Student: How does a nanobody grip a site where greasy side chains lie among polar backbone groups? Covering the former sheds water favorably, but burying the latter without hydrogen-bond partners is costly. The target is a Bacteroides beta-hydroxyacyl-ACP dehydratase.

Target sequence: MGDGSAVFHVALLPDCAVYRGHFPGHPVCPGVCQVEMARQCAGRLAGHPLLIRRIASCRFLTVATPEACPELDLAVTLQPAGEGTWTVTARLSDSGHTYMELKGEMGV

Starting nanobody: EVQLVESGGGLVQPGGSLRLSCAASGFTFSSYGMSWVRQAPGKGLEWIGRISKKGDTDYNPSLKSLVTISRDNSKNTLYLQMNSLRAEDTATYYCARDYYDGDPNYGDFDIWGQGTTVTVSS

Backbone model:
Amino acid sequence: MGDGSAVFHVALLPDCAVYRGHFPGHPVCPGVCQVEMARQCAGRLAGHPLLIRRIASCRFLTVATPEACPELDLAVTLQPAGEGTWTVTARLSDSGHTYMELKGEMGV
Amino acid sequence: EVQLVESGGGLVQPGGSLRLSCAASGFTFSSYGMSWVRQAPGKGLEWIGRISKKGDTDYNPSLKSLVTISRDNSKNTLYLQMNSLRAEDTATYYCARDYYDGDPNYGDFDIWGQGTTVTVSS
């Protein structure tokens, strides 16, 4: 329970205030928000909140917007790495594009 | 190899100021934008702001009055000046390489530092 892999269906809210701070007038899901979604989903898979400890790599392959991609799949894999740490991989995508790939470590 | 190393964190009193540095190596620093991001204890990531390769800045509106981002390409160093610090500014602060040049289609946080911790406490 709380480890392994899962796919989360996430919705981008078109009028969320965070988009206005990042690219005013052009609602774009910022890369920071995509990493935050991965953190939150990894915590749900783990059964308790996780915090970022290290980001080994993070790539944003396609710009995500609420208009173009209102619903996305976030695939998360957790593997215990000892000392209250998990190795995490995450991929944000829809049927047409991959938006983000993340590898890192999270913990309590 | 490509690295970003943050420094300058530590304990600071409320109301104080602190300047964080991010030393870049292994790539042509002047060809990339840069961002600052933070993670407070028990909270998620919060984007602070960015600076383009040309020096144009863009900030999280909730933090704009408190922070200034600058860069020194001759030293391959990114800076974050923080003023009027509050307990809620306690966080680990990360710098990240960013392809931002005013075009939102090129934002790319592909290289991150290890973070430097700022604690605001009396």

Tutor: Every structure and outcome here is a computational prediction, judged at the interface, and none is measured. Numbering runs sequentially along each chain, without an antibody scheme.

Initially, the binder's framework residues V37, Q39, L45, W47 and W112 cover a target patch including V32, V35, I52 and I55. In the binder's CDR3 loop, Y100 and F109 add packing, while D110 forms a backbone-to-backbone hydrogen bond with target C58.

Student: The first candidate makes the CDR3 changes P104W and D108I. P104 has no stable target contact, and D108 grazes target C58, R59 and F60. What happens?

Tutor: It underperforms the starting design in silico. No reliable pose emerges, so contacts cannot explain why. The parent, meaning the best design so far, is replaced only when a candidate outperforms it.

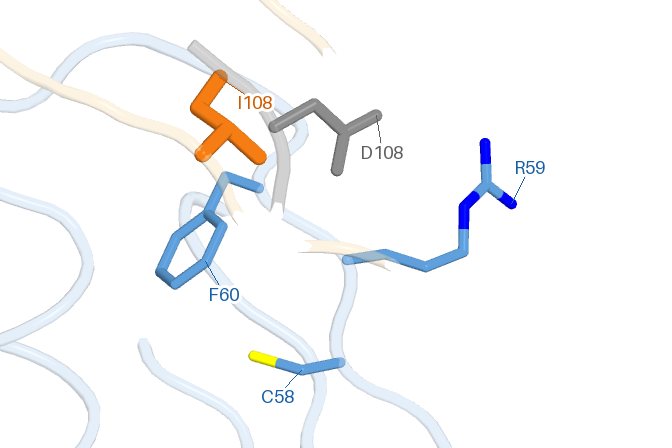
D108I laid onto the parent's pose near target C58, R59 and F60, with the old side chain gray, the new orange and target residues blue. Dashes in these pictures mark polar contacts in a single prediction; the discussion ignores those that don't recur across predictions.

Student: What about Y100L? That CDR3 tyrosine rests against target F23.

Tutor: It comes out level with the parent, so tyrosine stays. Leucine reaches target F23, V28 and V63, while binder Q39 stops packing against target I52. The gain and loss may cancel.

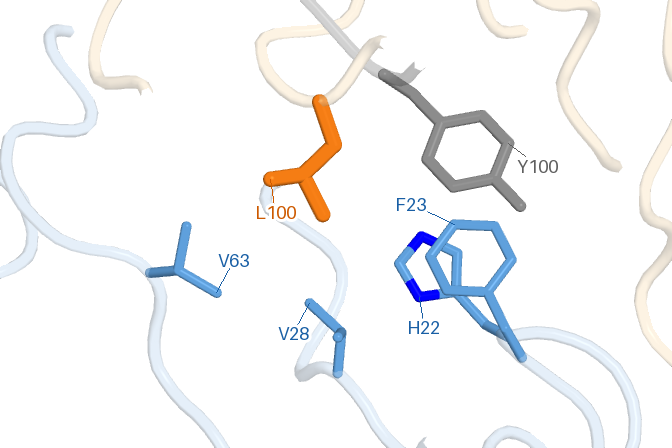
Y100L near target F23, V28 and V63, with the old binder laid onto the new pose.

Student: And F109P, replacing a CDR3 ring that lies against target V32 and F60?

Tutor: This outperforms in silico and becomes the parent. The pose shifts, proline settles against target G31 and F60, and binder D108 now packs against F60 too. Proline's restricted backbone may favor a loop shape that suits this surface.

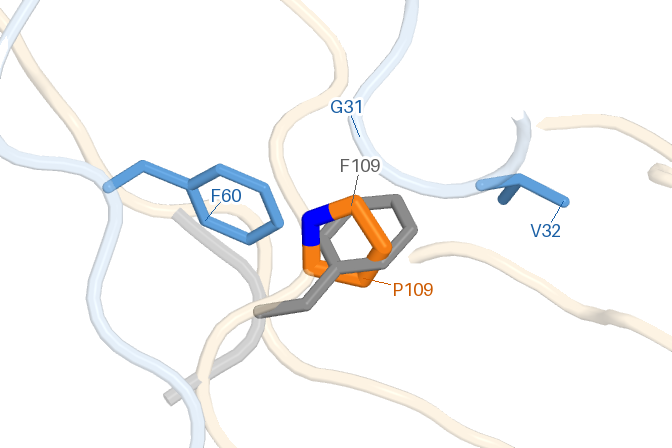
F109P beside target G31, V32 and F60.

Student: How does Y59F fare? This CDR2 tyrosine has no persistent target contact.

Tutor: The candidate underperforms. Phenylalanine only brushes target G21, and binder L45 loses its packing with target V32. Any effect of removing the hydroxyl seems indirect.

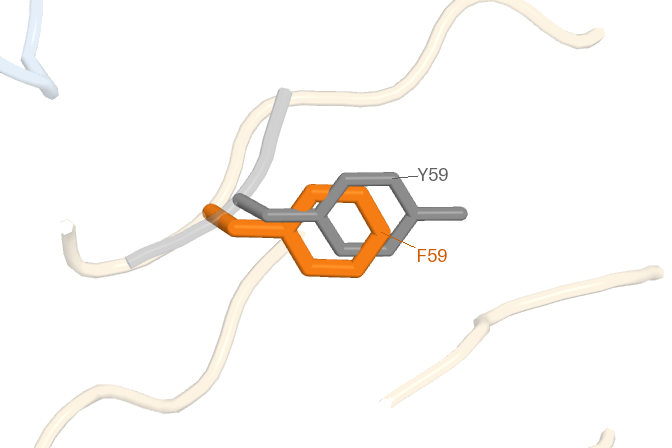
Y59F, with no target residue close enough to draw.

Student: Suppose Y59Q comes with Y106I and D110I. Y59 still lacks a steady partner; in CDR3, Y106 leans on target V28, and D110 now skims target S57, C58 and F60.

Tutor: That combination underperforms by a wide margin in silico. Its pose is too uncertain to interpret, and no single change can be blamed.

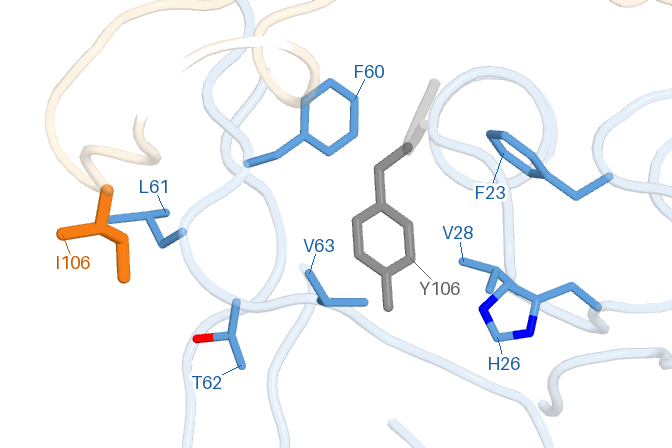
Y106I laid onto the parent's pose, near target residues including F23, V28 and F60.

Student: What of N105M with G107T in CDR3? Both original residues lightly touch target F23, and G107 also grazes target P30 and G31.

Tutor: The pair underperforms. Yet methionine packs against target F23 and H26, and threonine hydrogen-bonds to target H22 and, backbone to backbone, to G31. These gains don't explain the result, though losing glycine's flexibility might strain the loop.

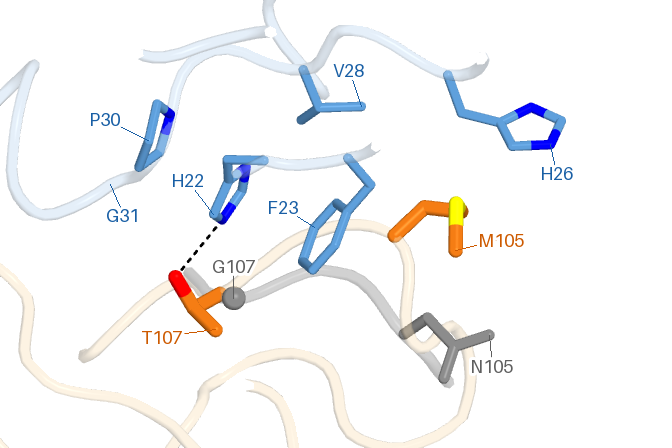
G107T and N105M near target H22, F23, H26 and G31.

Student: And Y106K alone, exchanging the ring on target V28 for a flexible, charged chain?

Tutor: In silico, it underperforms the parent. The binder shifts, and lysine finds no lasting contact. A nonpolar valine probably offers more to a ring than to a charge.

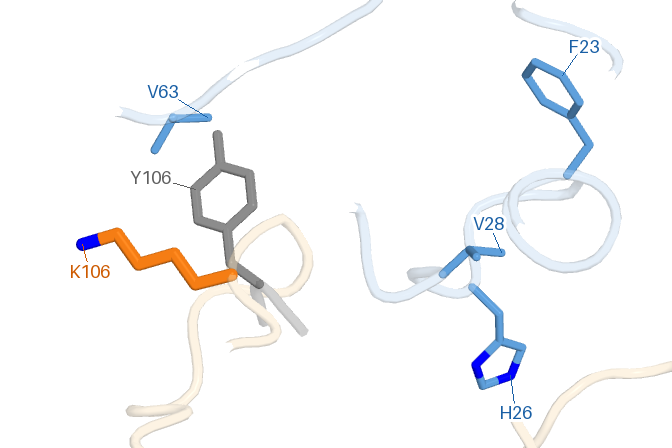
Y106K near target F23, H26, V28 and V63.

Student: Consider D58N, N105L and D110M together. D58 in CDR2 has no stable contact, N105 grazes target F23, and D110 skims target S57, C58 and F60.

Tutor: This candidate outperforms, and all three changes carry forward. In a shifted pose, binder N58 hydrogen-bonds to the backbone of target G21 and packs against F23. M110 pairs its backbone with target C58 and packs against C58 and F60, while L105 has no steady partner.

Binder Y99 gains a hydrogen bond to target C29's backbone and packing on G31, and binder W47 reaches target V18, though binder Q39 and D108 lose packing. Removing negative charges beside nonpolar surface plausibly helps, but this candidate cannot apportion the credit.

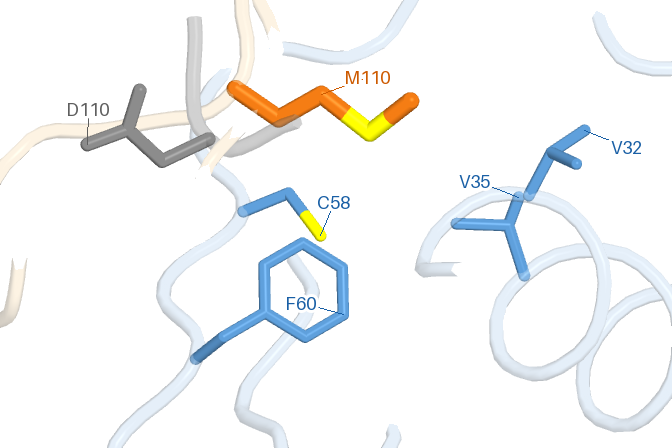
D110M beside target V32, V35, C58 and F60.

Student: What about Y99A, Y100W and Y106H in CDR3? Y99 bonds to target C29 and touches G31 and F60. Y100 bonds to target H26 and covers F23, V28 and V63. Y106 now lies on target L61 and T62.

Tutor: Together they underperform. A99 and H106 make no stable contacts, and W100 retains only target V28 and V63. Binder M110 trades packing on target C58 for G31. The tyrosines' blend of packing and hydrogen bonding is probably missed.

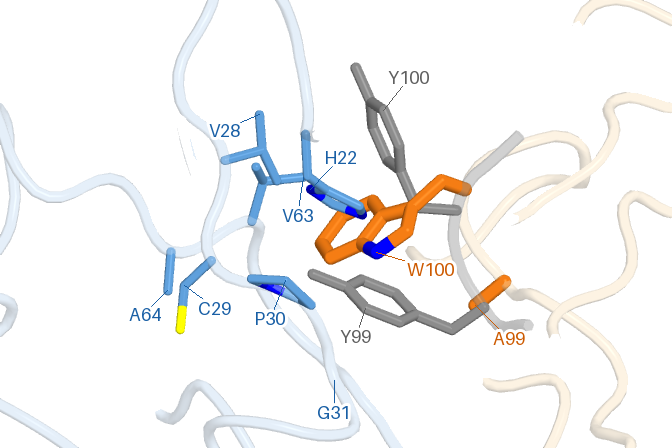
Y100W and Y99A near target V28, C29, G31 and V63.

Student: How about N58Q with Y59A? Binder N58 bonds to target G21 and meets F23, while Y59 just brushes G21.

Tutor: It underperforms heavily in silico. Glutamine keeps target F23 but loses the hydrogen bond, and alanine still grazes G21. The longer amide may be misplaced for bonding, though removing the neighboring ring could also matter.

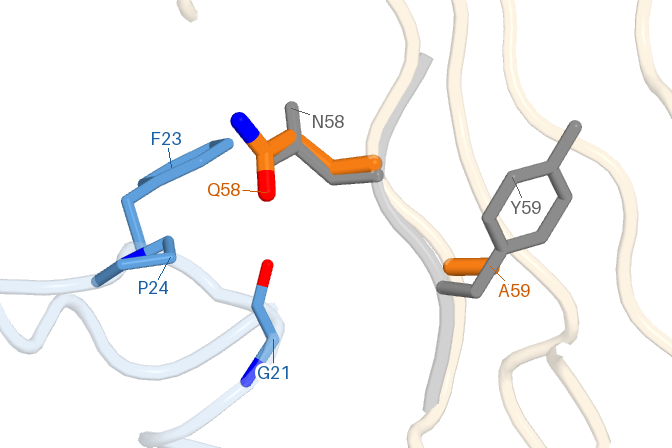
N58Q and Y59A near target G21, F23 and P24.

Student: And Y59F paired with D108Q? Y59 lightly touches target G21, as D108 does target C58.

Tutor: The pair outperforms and gives the new parent. F59 still grazes target G21, and Q108 skims target R59 and F60, but binder G107 gains a backbone-to-backbone hydrogen bond with F60. The loop may sit better along that strand. Since Y59F alone underperforms in an earlier parent, D108Q is a tempting explanation, but it is not isolated.

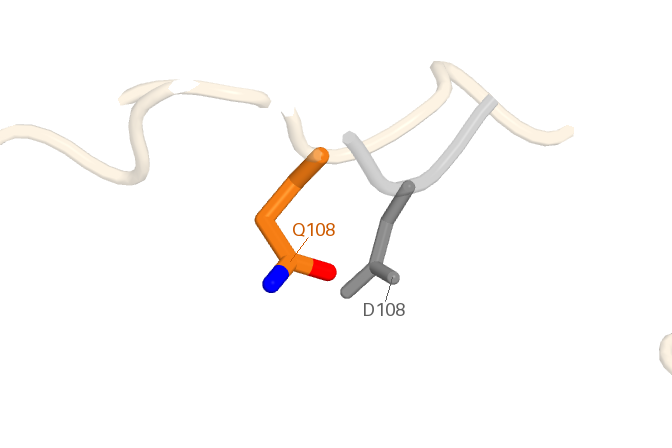
D108Q, with no target residue near enough to show.

Student: Take R50P, Y99L and Y106S. R50 in CDR2 rests on target F23. Y99 now bonds to target C29 and Q34 and covers G31, F60 and V63, while Y106 spans target L61, T62 and V63.

Tutor: This one greatly underperforms. Proline meets target H22, leucine keeps only F60, and serine has no stable contact. Binder W47, N58 and P61 also lose some packing, although L105 reaches target V63. The cost likely comes from several places.

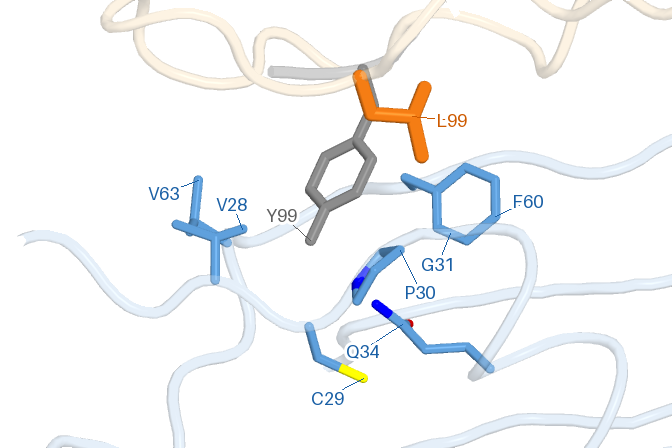
Y99L among target residues including C29, G31, Q34 and F60.

Student: What does G107W do, where glycine's backbone bonds to target F60?

Tutor: It underperforms in silico. Tryptophan lies against target R59 and L61, but the backbone bond disappears, as does binder Y100's packing on target H26. Bulk here may prevent the backbones from approaching closely.

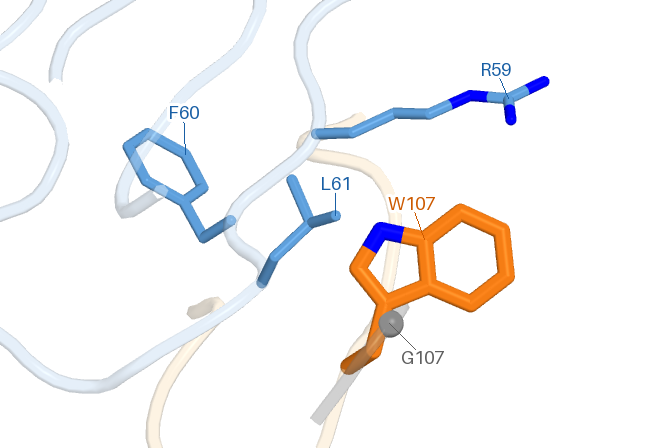
G107W beside target R59, F60 and L61.

Student: And R50G by itself, removing the side chain that rests on target F23?

Tutor: The candidate underperforms by a large margin. Glycine has no steady contact, and binder Y99 loses its bonds to target C29 and Q34 and its packing on G31. This suggests that arginine both covers F23 and helps position CDR3.

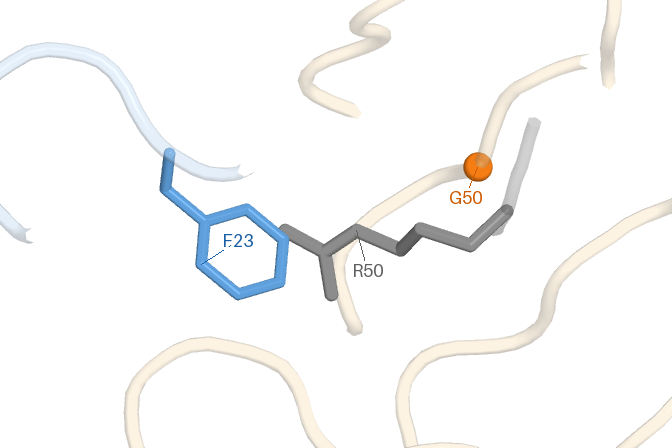
R50G beside target F23.

Student: What if N58D restores the binder's aspartate? The asparagine bonds to target G21's backbone and touches F23.

Tutor: The reversion underperforms. Aspartate keeps the packing but loses the bond. Asparagine's amide can donate a hydrogen bond to a backbone carbonyl, whereas a carboxylate cannot, which likely explains the difference.

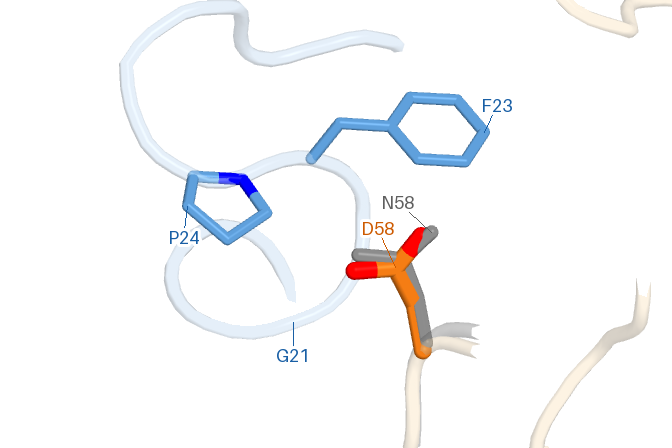
N58D near target G21, F23 and P24.

Student: Now N58D comes with Y99F and M110D. N58 bonds to target G21, Y99 to target C29 and Q34, and M110 to target C58 while covering G31, C58 and F60.

Tutor: In silico, the trio underperforms. The pose moves and those bonds vanish. D58 still meets target F23, but F99 merely grazes target F60, and D110 target C58. Binder Y100 also loses target F23 and H26. New packing from binder P61, L105 and Y106 apparently cannot compensate.

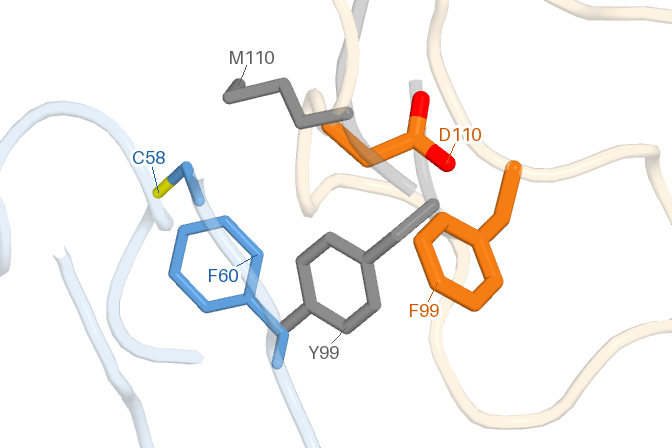
Y99F and M110D near target C58 and F60, with the old binder laid onto the new pose.

Student: What about Y99F with Y106P? Y99 has those bonds plus packing on target G31, F60 and V63, and Y106 covers target L61 through V63.

Tutor: It underperforms the parent. Phenylalanine retains only target F60, proline just brushes F60 and L61, and binder Y100 stops packing on target H26. The hydroxyl at 99 probably anchors its ring, but its loss cannot be separated from the proline's effect.

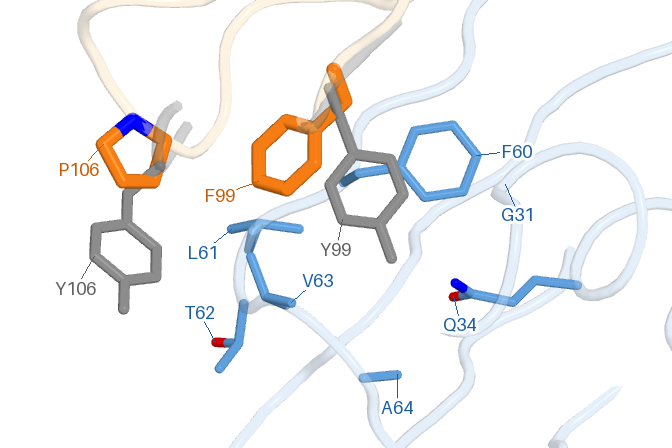
Y99F and Y106P near target Q34, F60, L61, T62 and V63.

Student: And M110L? Methionine covers target G31, C58 and F60, with a backbone bond to C58.

Tutor: The two perform about equally in silico, so methionine stays. Leucine keeps the bond and packs against target I55, C58 and F60. Binder Q39 loses its bond to target I52, and W112 its packing on target V32. Either nonpolar side chain seems to suit this spot.

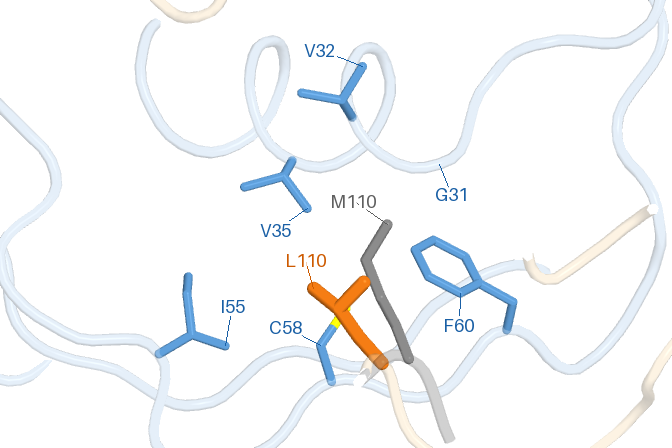
M110L among target residues including G31, I55, C58 and F60.

Student: Which design is best overall?

Tutor: The one carrying D58N, Y59F, N105L, D108Q, F109P and D110M. It far outperforms the start in silico, and its interface is predicted with confidence.

Final sequence: EVQLVESGGGLVQPGGSLRLSCAASGFTFSSYGMSWVRQAPGKGLEWIGRISKKGDTNFNPSLKSLVTISRDNSKNTLYLQMNSLRAEDTATYYCARDYYDGDPLYGQPMIWGQGTTVTVSS

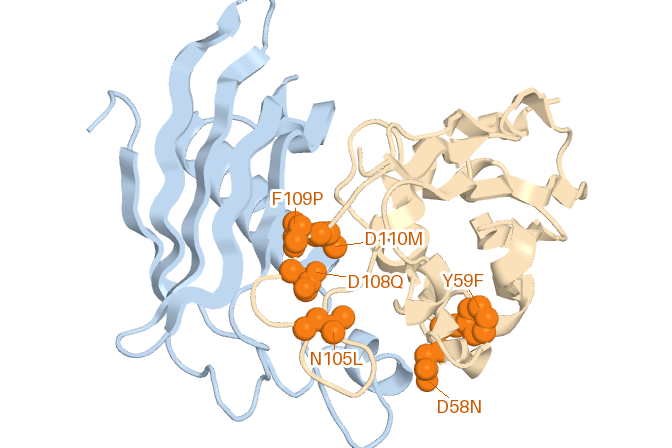
The whole final complex, with the target pale blue, the binder pale orange and side chains that differ from the start as orange spheres.

Student: So what does this target want from a binder?

Tutor: The predictions favor nonpolar cover combined with hydrogen bonds to the target's backbone. Framework V37, L45, W47 and W112 cover the patch around target V32, though no candidate varies them. In CDR2, the favored residues are arginine at 50, against target F23, and asparagine at 58, a short donor for target G21.

In CDR3, the predictions favor tyrosine at 99 for bonding and packing, though it only ever changes alongside other residues, and tyrosine at 106 over target L61 through V63. They also favor glycine at 107, proline at 109, and methionine or leucine at 110 beside target C58 and F60. Binder Y100 covers the loop around target H26, with leucine tolerated in the starting design.

They argue against stripping binder R50, putting aspartate at 58 or lysine at 106, and adding bulk at 107. Extra packing that costs a backbone hydrogen bond looks like a poor trade for predicted binding.